The target is a bacterial flagellar protein. The site bound by this antibody Fv combines a helical face rich in charged side chains with a neighbouring, more hydrophobic patch of strand and loop.

Target: MNDIDIKRISTPITTGIPHRSPQDVADSTSCRSFKDILQERIDTATGVNFSRHAINRVMEREIDLSGENLERLNEAIKLAEEKGLDDTLILLDEAAFIVSVKNNTVITTVNKDEMTGNVFTNIDGTVVI

Starting Fv: VH: EVQLQESGAELMKPGASVKISCKATGYLSVHDTAEWIKQRPGHSLEWIGEILVHFNLPYYNEKVKGKVTFTADASSNTAYMQLSSLTSEDSAVYYCARWDDDNNYWGQGTTLTVSS VL: DIELTQSPATLSVTPGDSVSLSCRASQSVNQILHWYQQKSHESPRLLIKYASTLDSGIPSRFSGSGSGTDFTLSINSVETEDFGVYFCQQTLSSQKTFGGGTKLDIK

Structure prediction before any mutation:
């Protein structure tokens, strides 16, 4: 964690940034600006991409992607890469992420209700942090 | 080029179950999301839900929860929708649409007829 | 759910006319709104993605505009193959929704 040189994302995310379900935040043009700002800073610091599905779930579920949590996520992806994993489930506190390690891309987030009773396929490992 | 093929038309009795398939040929990435859309005659399009095909991870329209079940087989690029406890209200054309990130593809539709 | 209201319900025009079709959302969907065309007995086809981006292979006479709650699909100089039904769809919410459609008829 301390060895990761990642730029903070949480500062200057500024105008109309949604932290709620899509109904609560869908009227904000800032959703596109927030997504673009987030992706640009991720690309600058780590190269980790977020799919459009992942971004929508992050906004809908108000998942905390502050700079510290983004650094932890990036470290988990690097650990998965070191272990030769391809498609990985990353558990970070109360949130779960499905990540394509090969493409360095967060595909989606998974909450408890989605994990319960569902059988995920093509997950070749799990990283808990 | 990606092409989608849905299973053929179905004639069913009330109370039965049916499983409709949507097979893709061509390359689709791990972003591949199969959407299911219902269209009754004279009605608009109704989003039923979606499944992330590679991961077999479904998301449902809350209004049809308990009526439909989605599954997927990533190795064959095929998504499935099962409808249970059929009624005449389920008679419709069911479309499969795939989004591979920003690319969009549609199947030909599956006509389901539930005779009373 | 985010409701999409399309207007007019039916629009009768002569080939060569220019038209605008409206889609209004009950709450902001930012730019996460798509337009589809459905001809008789055919599957829908994506025309415009993300409010204003023309999908590959779609003629340039189609264009889209808007953000937030008010969106417009424009067809410059309607051709005979353009007659059919046009739907908008928002996909910002995990509960995705379609509008009721606008039928473009020959006058």
């Amino acid at each position: 964690m301390n060895d990761i040189d990642i730029k903070r994302i949480s500062t200057p995310i500024t105008t109309g940034i949604p932290h709620r379900s899509p109904q609560d935040v869908a009227d904000s043009t800032s959703c596109r600006s927030f997504k673009d700002i987030l992706q640009e800073r991720i690309d600058t610091a780590t190269g980790v991409n977020f799919s459009r599905h992942a971004i929508n779930r992050v906004m809908e579920r108000e998942i905390d992607l502050s700079g510290e949590n983004l650094e932890r996520l990036n470290e988990a992806i690097k650990l998965a890469e070191e272990k030769g994993l391809d498609d990985t489930l990353i558990l970070l506190d109360e949130a779960a992420f499905i990540v394509s390690v090969k493409n360095n891309t967060v595909i989606t987030t998974v909450n408890k209700d989605e994990m319960t009773g569902n059988v995920f396929t093509n997950i070749d490992g799990t990283v808990v942090i | 080029e990606v092409q989608l093929q849905e299973s053929g038309a179905e004639l069913m009795k009330p109370g039965a179950s049916v499983k409709i398939s949507c097979k893709a040929t061509g390359y689709l990435s791990v972003h591949d999301t199969a959407e299911w859309i219902k269209q009754r005659p004279g009605h608009s399009l109704e989003w039923i839900g979606e499944i992330l095909v590679h991961f077999n991870l479904p998301y449902y329209n809350e209004k049809v929860k308990g009526k439909v079940t989605f599954t997927a087989d990533a190795s064959s690029n095929t998504a499935y929708m099962q409808l249970s406890s059929l009624t005449s209200e389920d008679s419709a054309v069911y479309y499969c649409a795939r989004w591979d990130d920003d690319n969009n593809y549609w199947g030909q539709g599956t006509t389901l007829t539930v005779s009373s | 759910d985010i409701e999409l209201t399309q207007s007019p319900a039916t629009l009768s025009v002569t080939p060569g006319d220019s038209v605008s079709l409206s889609c209004r959302a009950s709450q902001s969907v930012n730019q996460i709104l798509h337009w589809y065309q459905q001809k008789s007995h055919e599957s829908p086809r994506l025309l415009i993605k993300y409010a204003s981006t023309l999908d590959s292979g779609i003629p340039s006479r189609f264009s889209g505009s808007g953000s937030g709650t008010d969106f417009t699909l424009s067809i410059n100089s309607v051709e005979t193959e353009d007659f059919g039904v046009y739907f908008c769809q928002q996909t910002l919410s995990s509960q995705k929704t379609f509008g009721g459609g606008t039928k473009l008829d020959i006058k």

All structures and binding effects here came from computation rather than experiment. Numbering is sequential along each chain, and antibody residues are labelled heavy-chain or light-chain. Each mutant was built on the template, meaning the best design so far, and its mutations were kept only if it ranked better.

The first mutation was light-chain T91->D in CDR-L3, where threonine made a backbone hydrogen bond to target N56. Computed binding went up, and this became the template. In a shifted pose, aspartate kept that bond, added another to N56 and formed a salt bridge with target R52. Heavy-chain D102 meanwhile switched from target R52 to K35. A short carboxylate probably suited the spot because it could serve both the arginine and the asparagine.

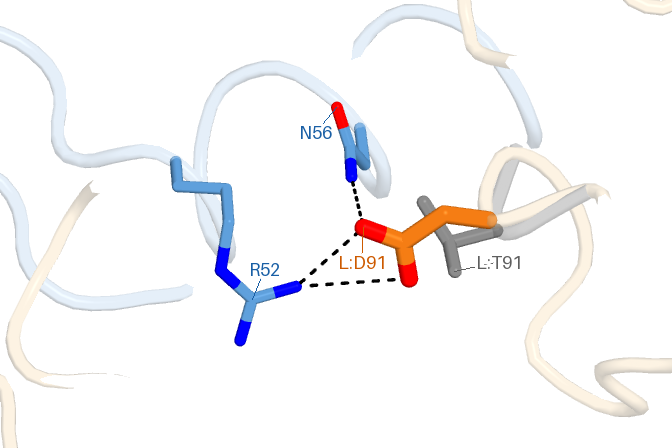
Light-chain T91->D beside target R52 and N56, with the old binder overlaid on the new pose (old side chain gray, new orange, target blue). Here and below, any dashes link polar atoms that lie close in one sampled model; only those that persist from model to model count as bonds in the text.

Heavy-chain H54->T and L57->E came together in CDR-H2. The histidine had hydrogen-bonded to target D87 and, through its backbone, to T121 and N122, while the leucine rested against target N118 and F120. The predicted effect was strongly negative. Threonine only grazed N122, glutamate kept F120, and heavy-chain F55 lost its backbone pairing with target T121 as the pose moved. Disrupting this hydrogen-bond network was the likely cost, though neither mutation was tested alone.

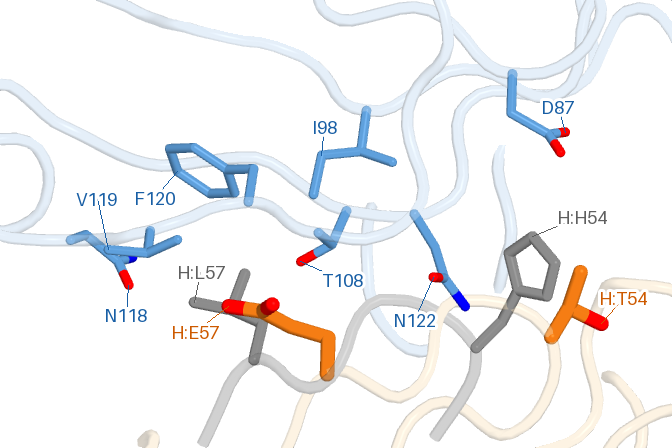
Heavy-chain H54->T and L57->E, with target D87, N118, F120 and N122.

Heavy-chain L57->Q changed the same leucine and was paired with light-chain K96->R, at a lysine close to the positive charges of target R52 and R57. The ranking hardly moved. Glutamine still touched target F120, and arginine preserved the charge mismatch. The backbone pairing with target T121 disappeared here too, so that loss alone probably did not explain the previous drop.

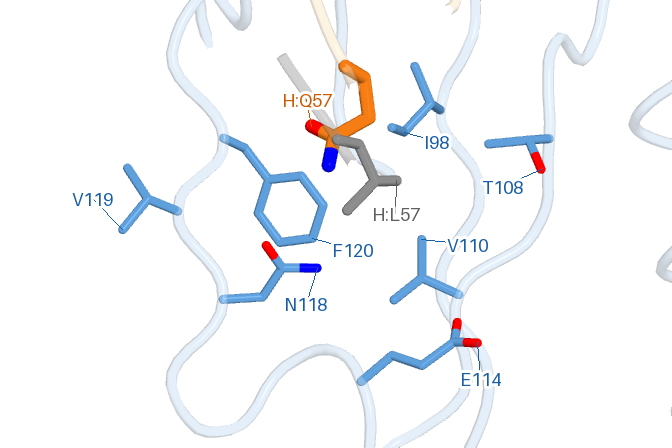
Heavy-chain L57->Q near target N118, V119 and F120.

One mutant combined heavy-chain Y59->I and D101->Y with light-chain S94->G and K96->R. On the target, the tyrosine had touched H53 and E114, the aspartate had bonded to K35 and R52, the serine had bonded to E60, and the lysine lay near R52 and R57. Computed binding fell sharply. Isoleucine retained only H53, and the new tyrosine and glycine made just glancing contacts. Losing several polar interactions at once plausibly did the damage.

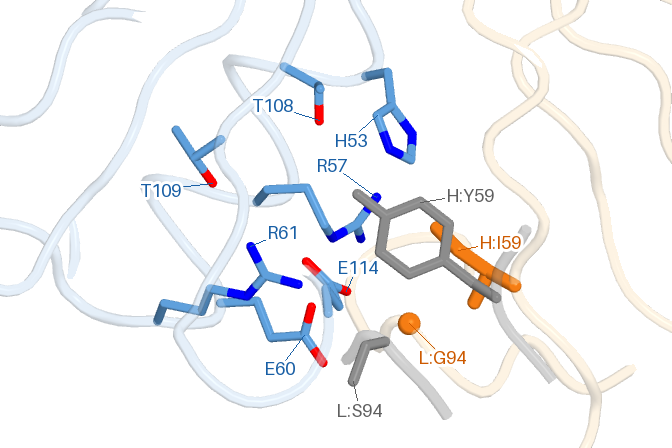
Heavy-chain Y59->I and light-chain S94->G, with target H53, R57, E60 and E114.

Light-chain S94->T altered only the serine that hydrogen-bonded to target E60. The predicted effect was neutral. Threonine kept those bonds and added one to target R57, while light-chain S93 lost its backbone bond to that arginine, which may have made it an even trade.

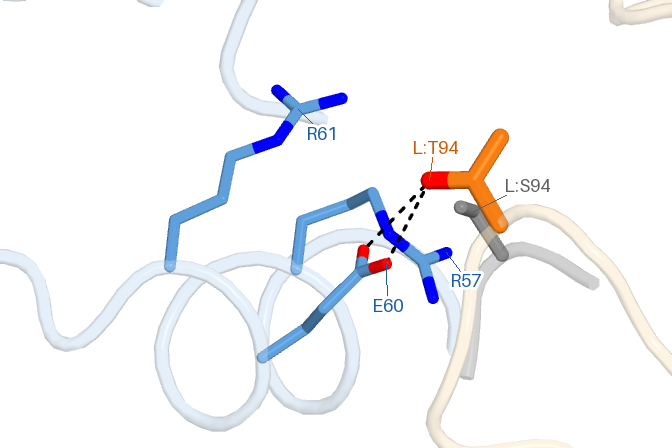
Light-chain S94->T beside target R57, E60 and R61.

In CDR-H3, heavy-chain D102->E lengthened an acid that formed a salt bridge with target K35 but also sat near target D36. Computed binding stayed about level. Glutamate kept both the attraction and the repulsion, so extra reach apparently offered little.

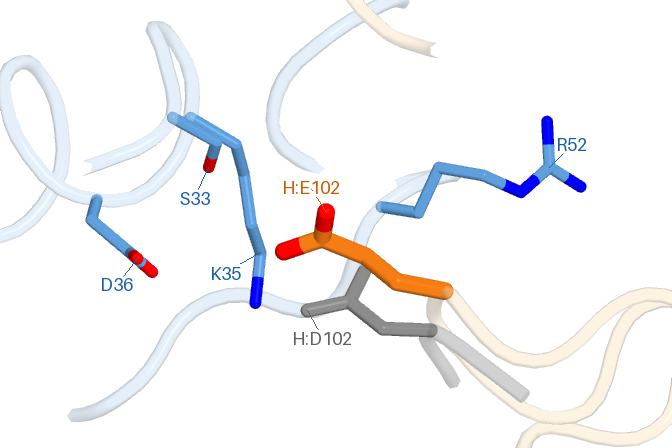
Heavy-chain D102->E near target K35 and D36.

Heavy-chain W99->Y was tried with light-chain S52->T, D91->S and S93->T. The tryptophan lay against target R52, the aspartate held R52 and N56, and light-chain S93 made a backbone bond to target R57. Light-chain S52 had no lasting contact. This mutant ranked far worse. Tyrosine still met R52, but the serine at 91 only brushed N56, and the shifted pose also broke the bridge from heavy-chain D102 to target K35. Removing the carboxylate was a likely contributor, although it was not isolated.

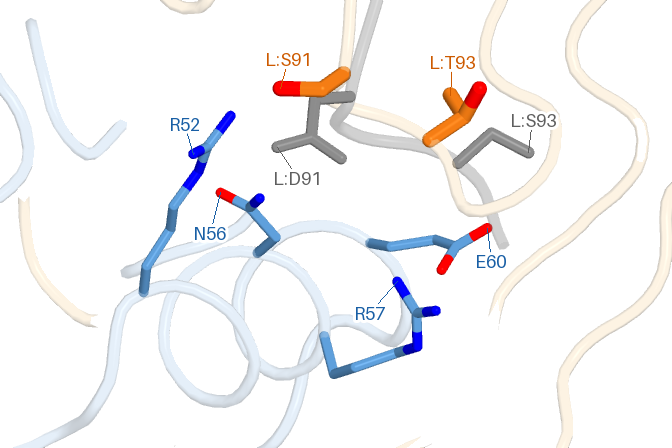
Light-chain D91->S and S93->T, with target R52, N56, R57 and E60.

Light-chain N30->V replaced a CDR-L1 asparagine lying against target F34 and M59. Computed binding was essentially unchanged. Valine touched the same pair, suggesting that added hydrophobicity alone bought little here.

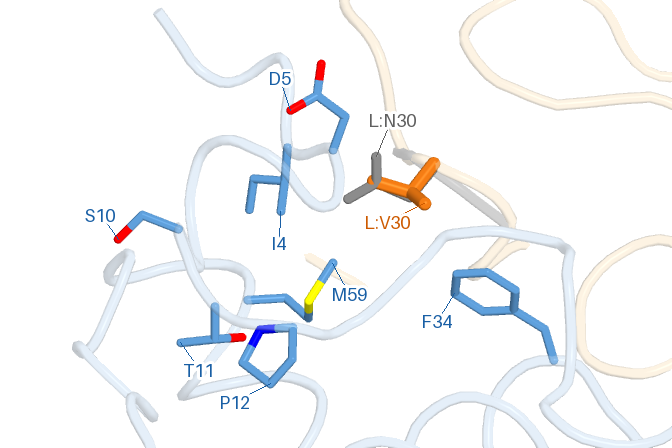
Light-chain N30->V beside target F34 and M59.

Heavy-chain D102->R reversed the charge next to target K35 and D36, alongside light-chain N30->Y, I32->L and S52->N. The old asparagine and isoleucine both touched target F34 and M59, the isoleucine also reached N56, and the serine had no stable partner. The mutant ranked about level with the template. Arginine now paired with D36, leucine kept the isoleucine's contacts, and tyrosine retained M59. With opposite target charges side by side, heavy-chain position 102 seemed able to use either.

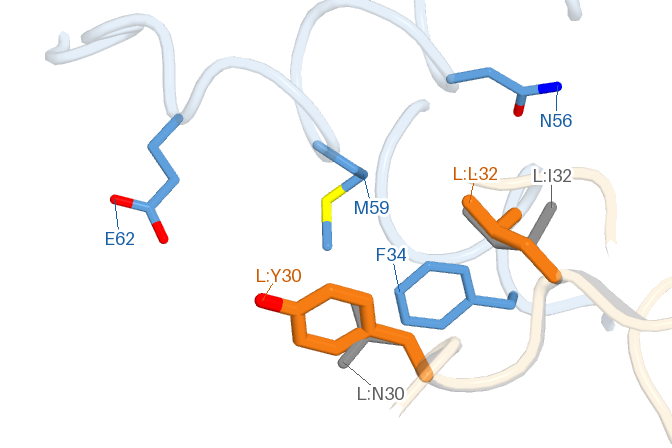
Light-chain N30->Y and I32->L near target F34, N56 and M59, with the old binder overlaid on the new pose.

Light-chain D91->F put an aromatic ring in place of the acid bonded to target R52 and N56. Computed binding went down steeply. Phenylalanine leaned against N56 without the salt bridge or hydrogen bonds, and neighbouring light-chain contacts were lost as well. This single mutation suggested that bulk could not substitute for polar pairing here.

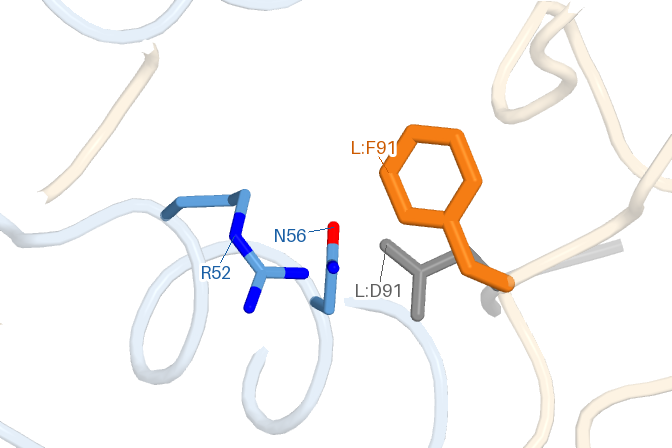
Light-chain D91->F with target R52 and N56.

Heavy-chain E50->H exchanged a CDR-H2 glutamate that hydrogen-bonded to target H53. The predicted effect was negative. Histidine scarcely reached target H53 and R57, probably because its ring could not place an acceptor where the flexible glutamate had.

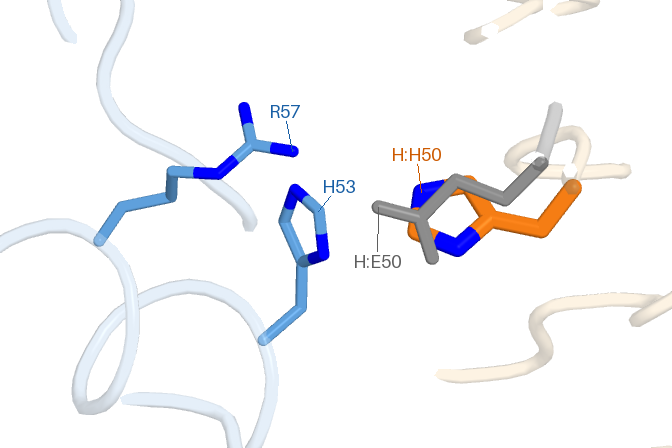
Heavy-chain E50->H near target H53 and R57.

CDR-L3 then received light-chain D91->T, L92->F, S94->D and K96->V. On the target, the original residues had respectively held R52 and N56, contacted R57, M59 and E60, bonded to E60, and sat near R52 and R57. The combination ranked much worse. Threonine gave up the R52 salt bridge, and the new aspartate gained one with target R61 but approached the acidic E60 and E114. Those costs may have outweighed any relief from removing the lysine's charge.

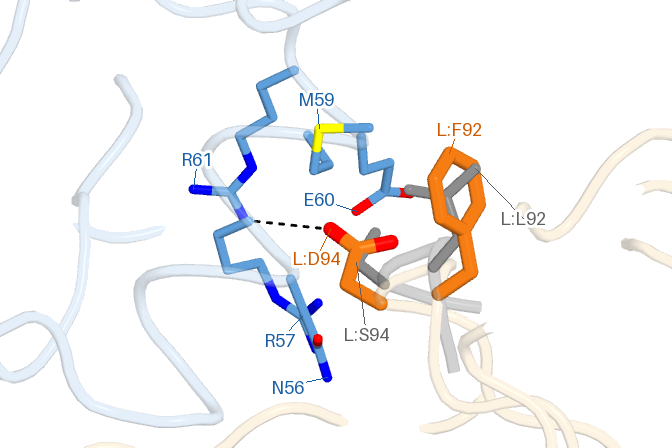
Light-chain L92->F and S94->D, with target R57, M59, E60 and R61.

Heavy-chain D101->G removed an aspartate that formed a salt bridge with target K35 and hydrogen-bonded to the backbone of target R52. Computed binding dropped. Glycine barely met R52, and light-chain contacts with target S33 and F34 also vanished. The missing charge and a more flexible CDR-H3 could both have contributed.

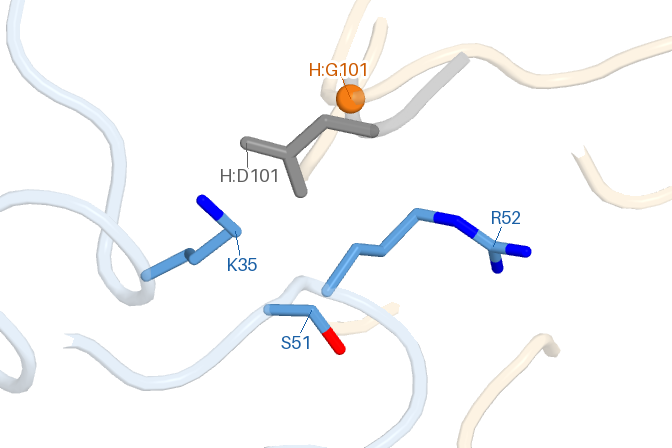
Heavy-chain D101->G beside target K35, S51 and R52.

Light-chain T53->S and L54->I changed a CDR-L2 threonine touching target S33 and a leucine with no persistent contact. There was no appreciable predicted effect. Serine still met S33 and isoleucine stayed off the target, consistent with conservative swaps at the interface edge.

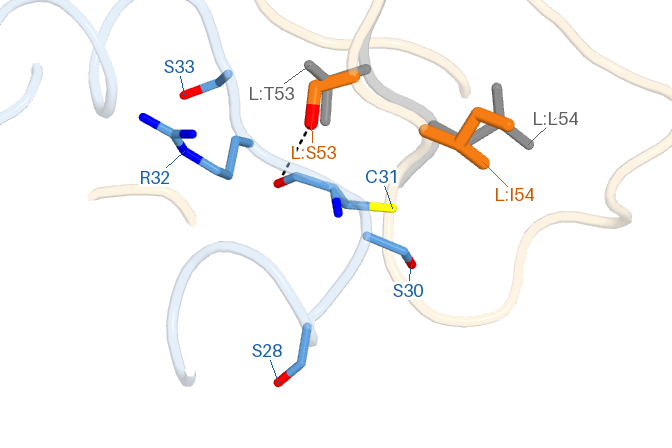
Light-chain T53->S and L54->I near target C31, R32 and S33.

Heavy-chain H31->E and F55->Y were combined with light-chain N30->K and S94->T. On the target, the histidine had touched S51, the phenylalanine had nestled among D87, I98, I107 and I123, the asparagine had met F34 and M59, and the serine had bonded to E60. The predicted effect was positive, and all four entered the template.

Tyrosine preserved the ring's packing and added a hydrogen bond to target D87. Lysine bonded to the backbone of target M59 and formed a salt bridge with E62. Glutamate touched target S51 and T105, while threonine lay against target R57 and kept the backbone bond to E60. The new tyrosine and lysine bonds were plausible sources of the gain, since light-chain S94->T had been neutral alone, but neither was tested separately.

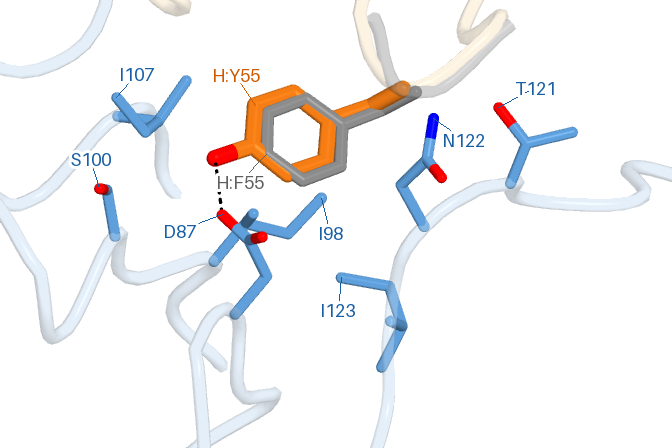
Heavy-chain F55->Y among target D87, I98, I107 and I123.

Heavy-chain P58->I and N104->L replaced a CDR-H2 proline that only skimmed target N118 and a CDR-H3 asparagine without a regular target partner. The mutant ranked better, and both mutations were kept. Neither new side chain made sustained contact, so direct interactions did not explain the result. The pose shifted, however: heavy-chain N56 bonded to the backbone of target V119, heavy-chain Y59 bonded to target E114, and light-chain I32 met target F34. An indirect effect on loop shape was one possibility.

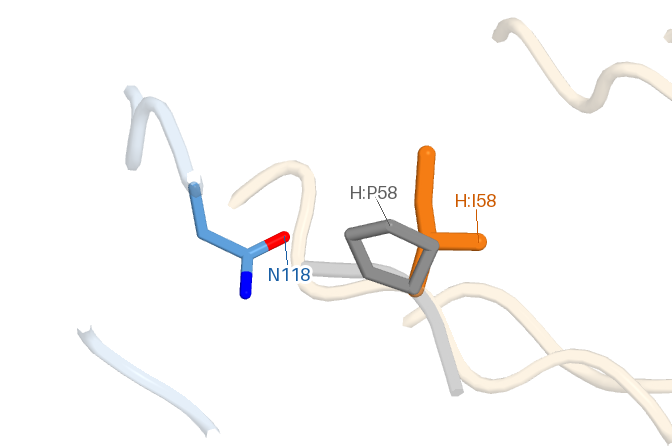
Heavy-chain P58->I with target N118.

That mutant was the best overall and ranked far better than the start. It carried heavy-chain H31->E, F55->Y, P58->I and N104->L, plus light-chain N30->K, T91->D and S94->T.

Final Fv: VH: EVQLQESGAELMKPGASVKISCKATGYLSVEDTAEWIKQRPGHSLEWIGEILVHYNLIYYNEKVKGKVTFTADASSNTAYMQLSSLTSEDSAVYYCARWDDDNLYWGQGTTLTVSS VL: DIELTQSPATLSVTPGDSVSLSCRASQSVKQILHWYQQKSHESPRLLIKYASTLDSGIPSRFSGSGSGTDFTLSINSVETEDFGVYFCQQDLSTQKTFGGGTKLDIK

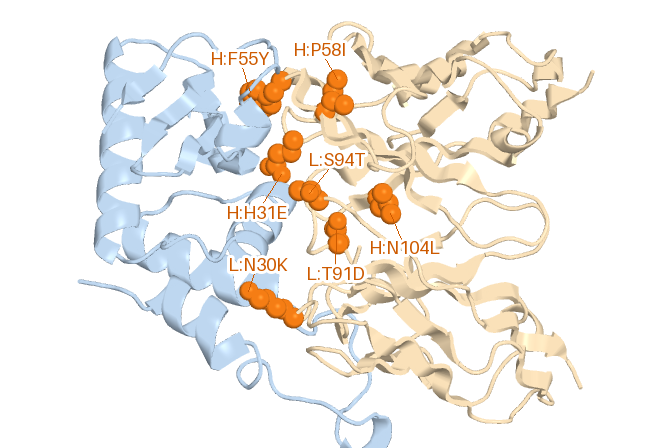
The final complex, with the target pale blue, the binder pale orange and side chains that differ from the start as orange spheres.

Overall, the predictions favored acids facing the target's helical surface: aspartate at light-chain 91 for target R52 and N56, glutamate at heavy-chain 50 for target H53, and aspartate at heavy-chain 101 for target K35. On the strand and loop patch, the favored designs kept histidine at heavy-chain 54 and an aromatic ring at 55 against the target's isoleucines, with tyrosine also able to bond to target D87. Serine or threonine suited light-chain 94 beside target E60, and lysine at light-chain 30 reached target E62 as part of a favorable combination.

Heavy-chain 102 and light-chain 53 and 54 tolerated the changes tried. Computed binding suffered when any of the three key acids was replaced, and in combinations that removed heavy-chain H54 or put glycine or aspartate at light-chain 94, so those were the changes to avoid.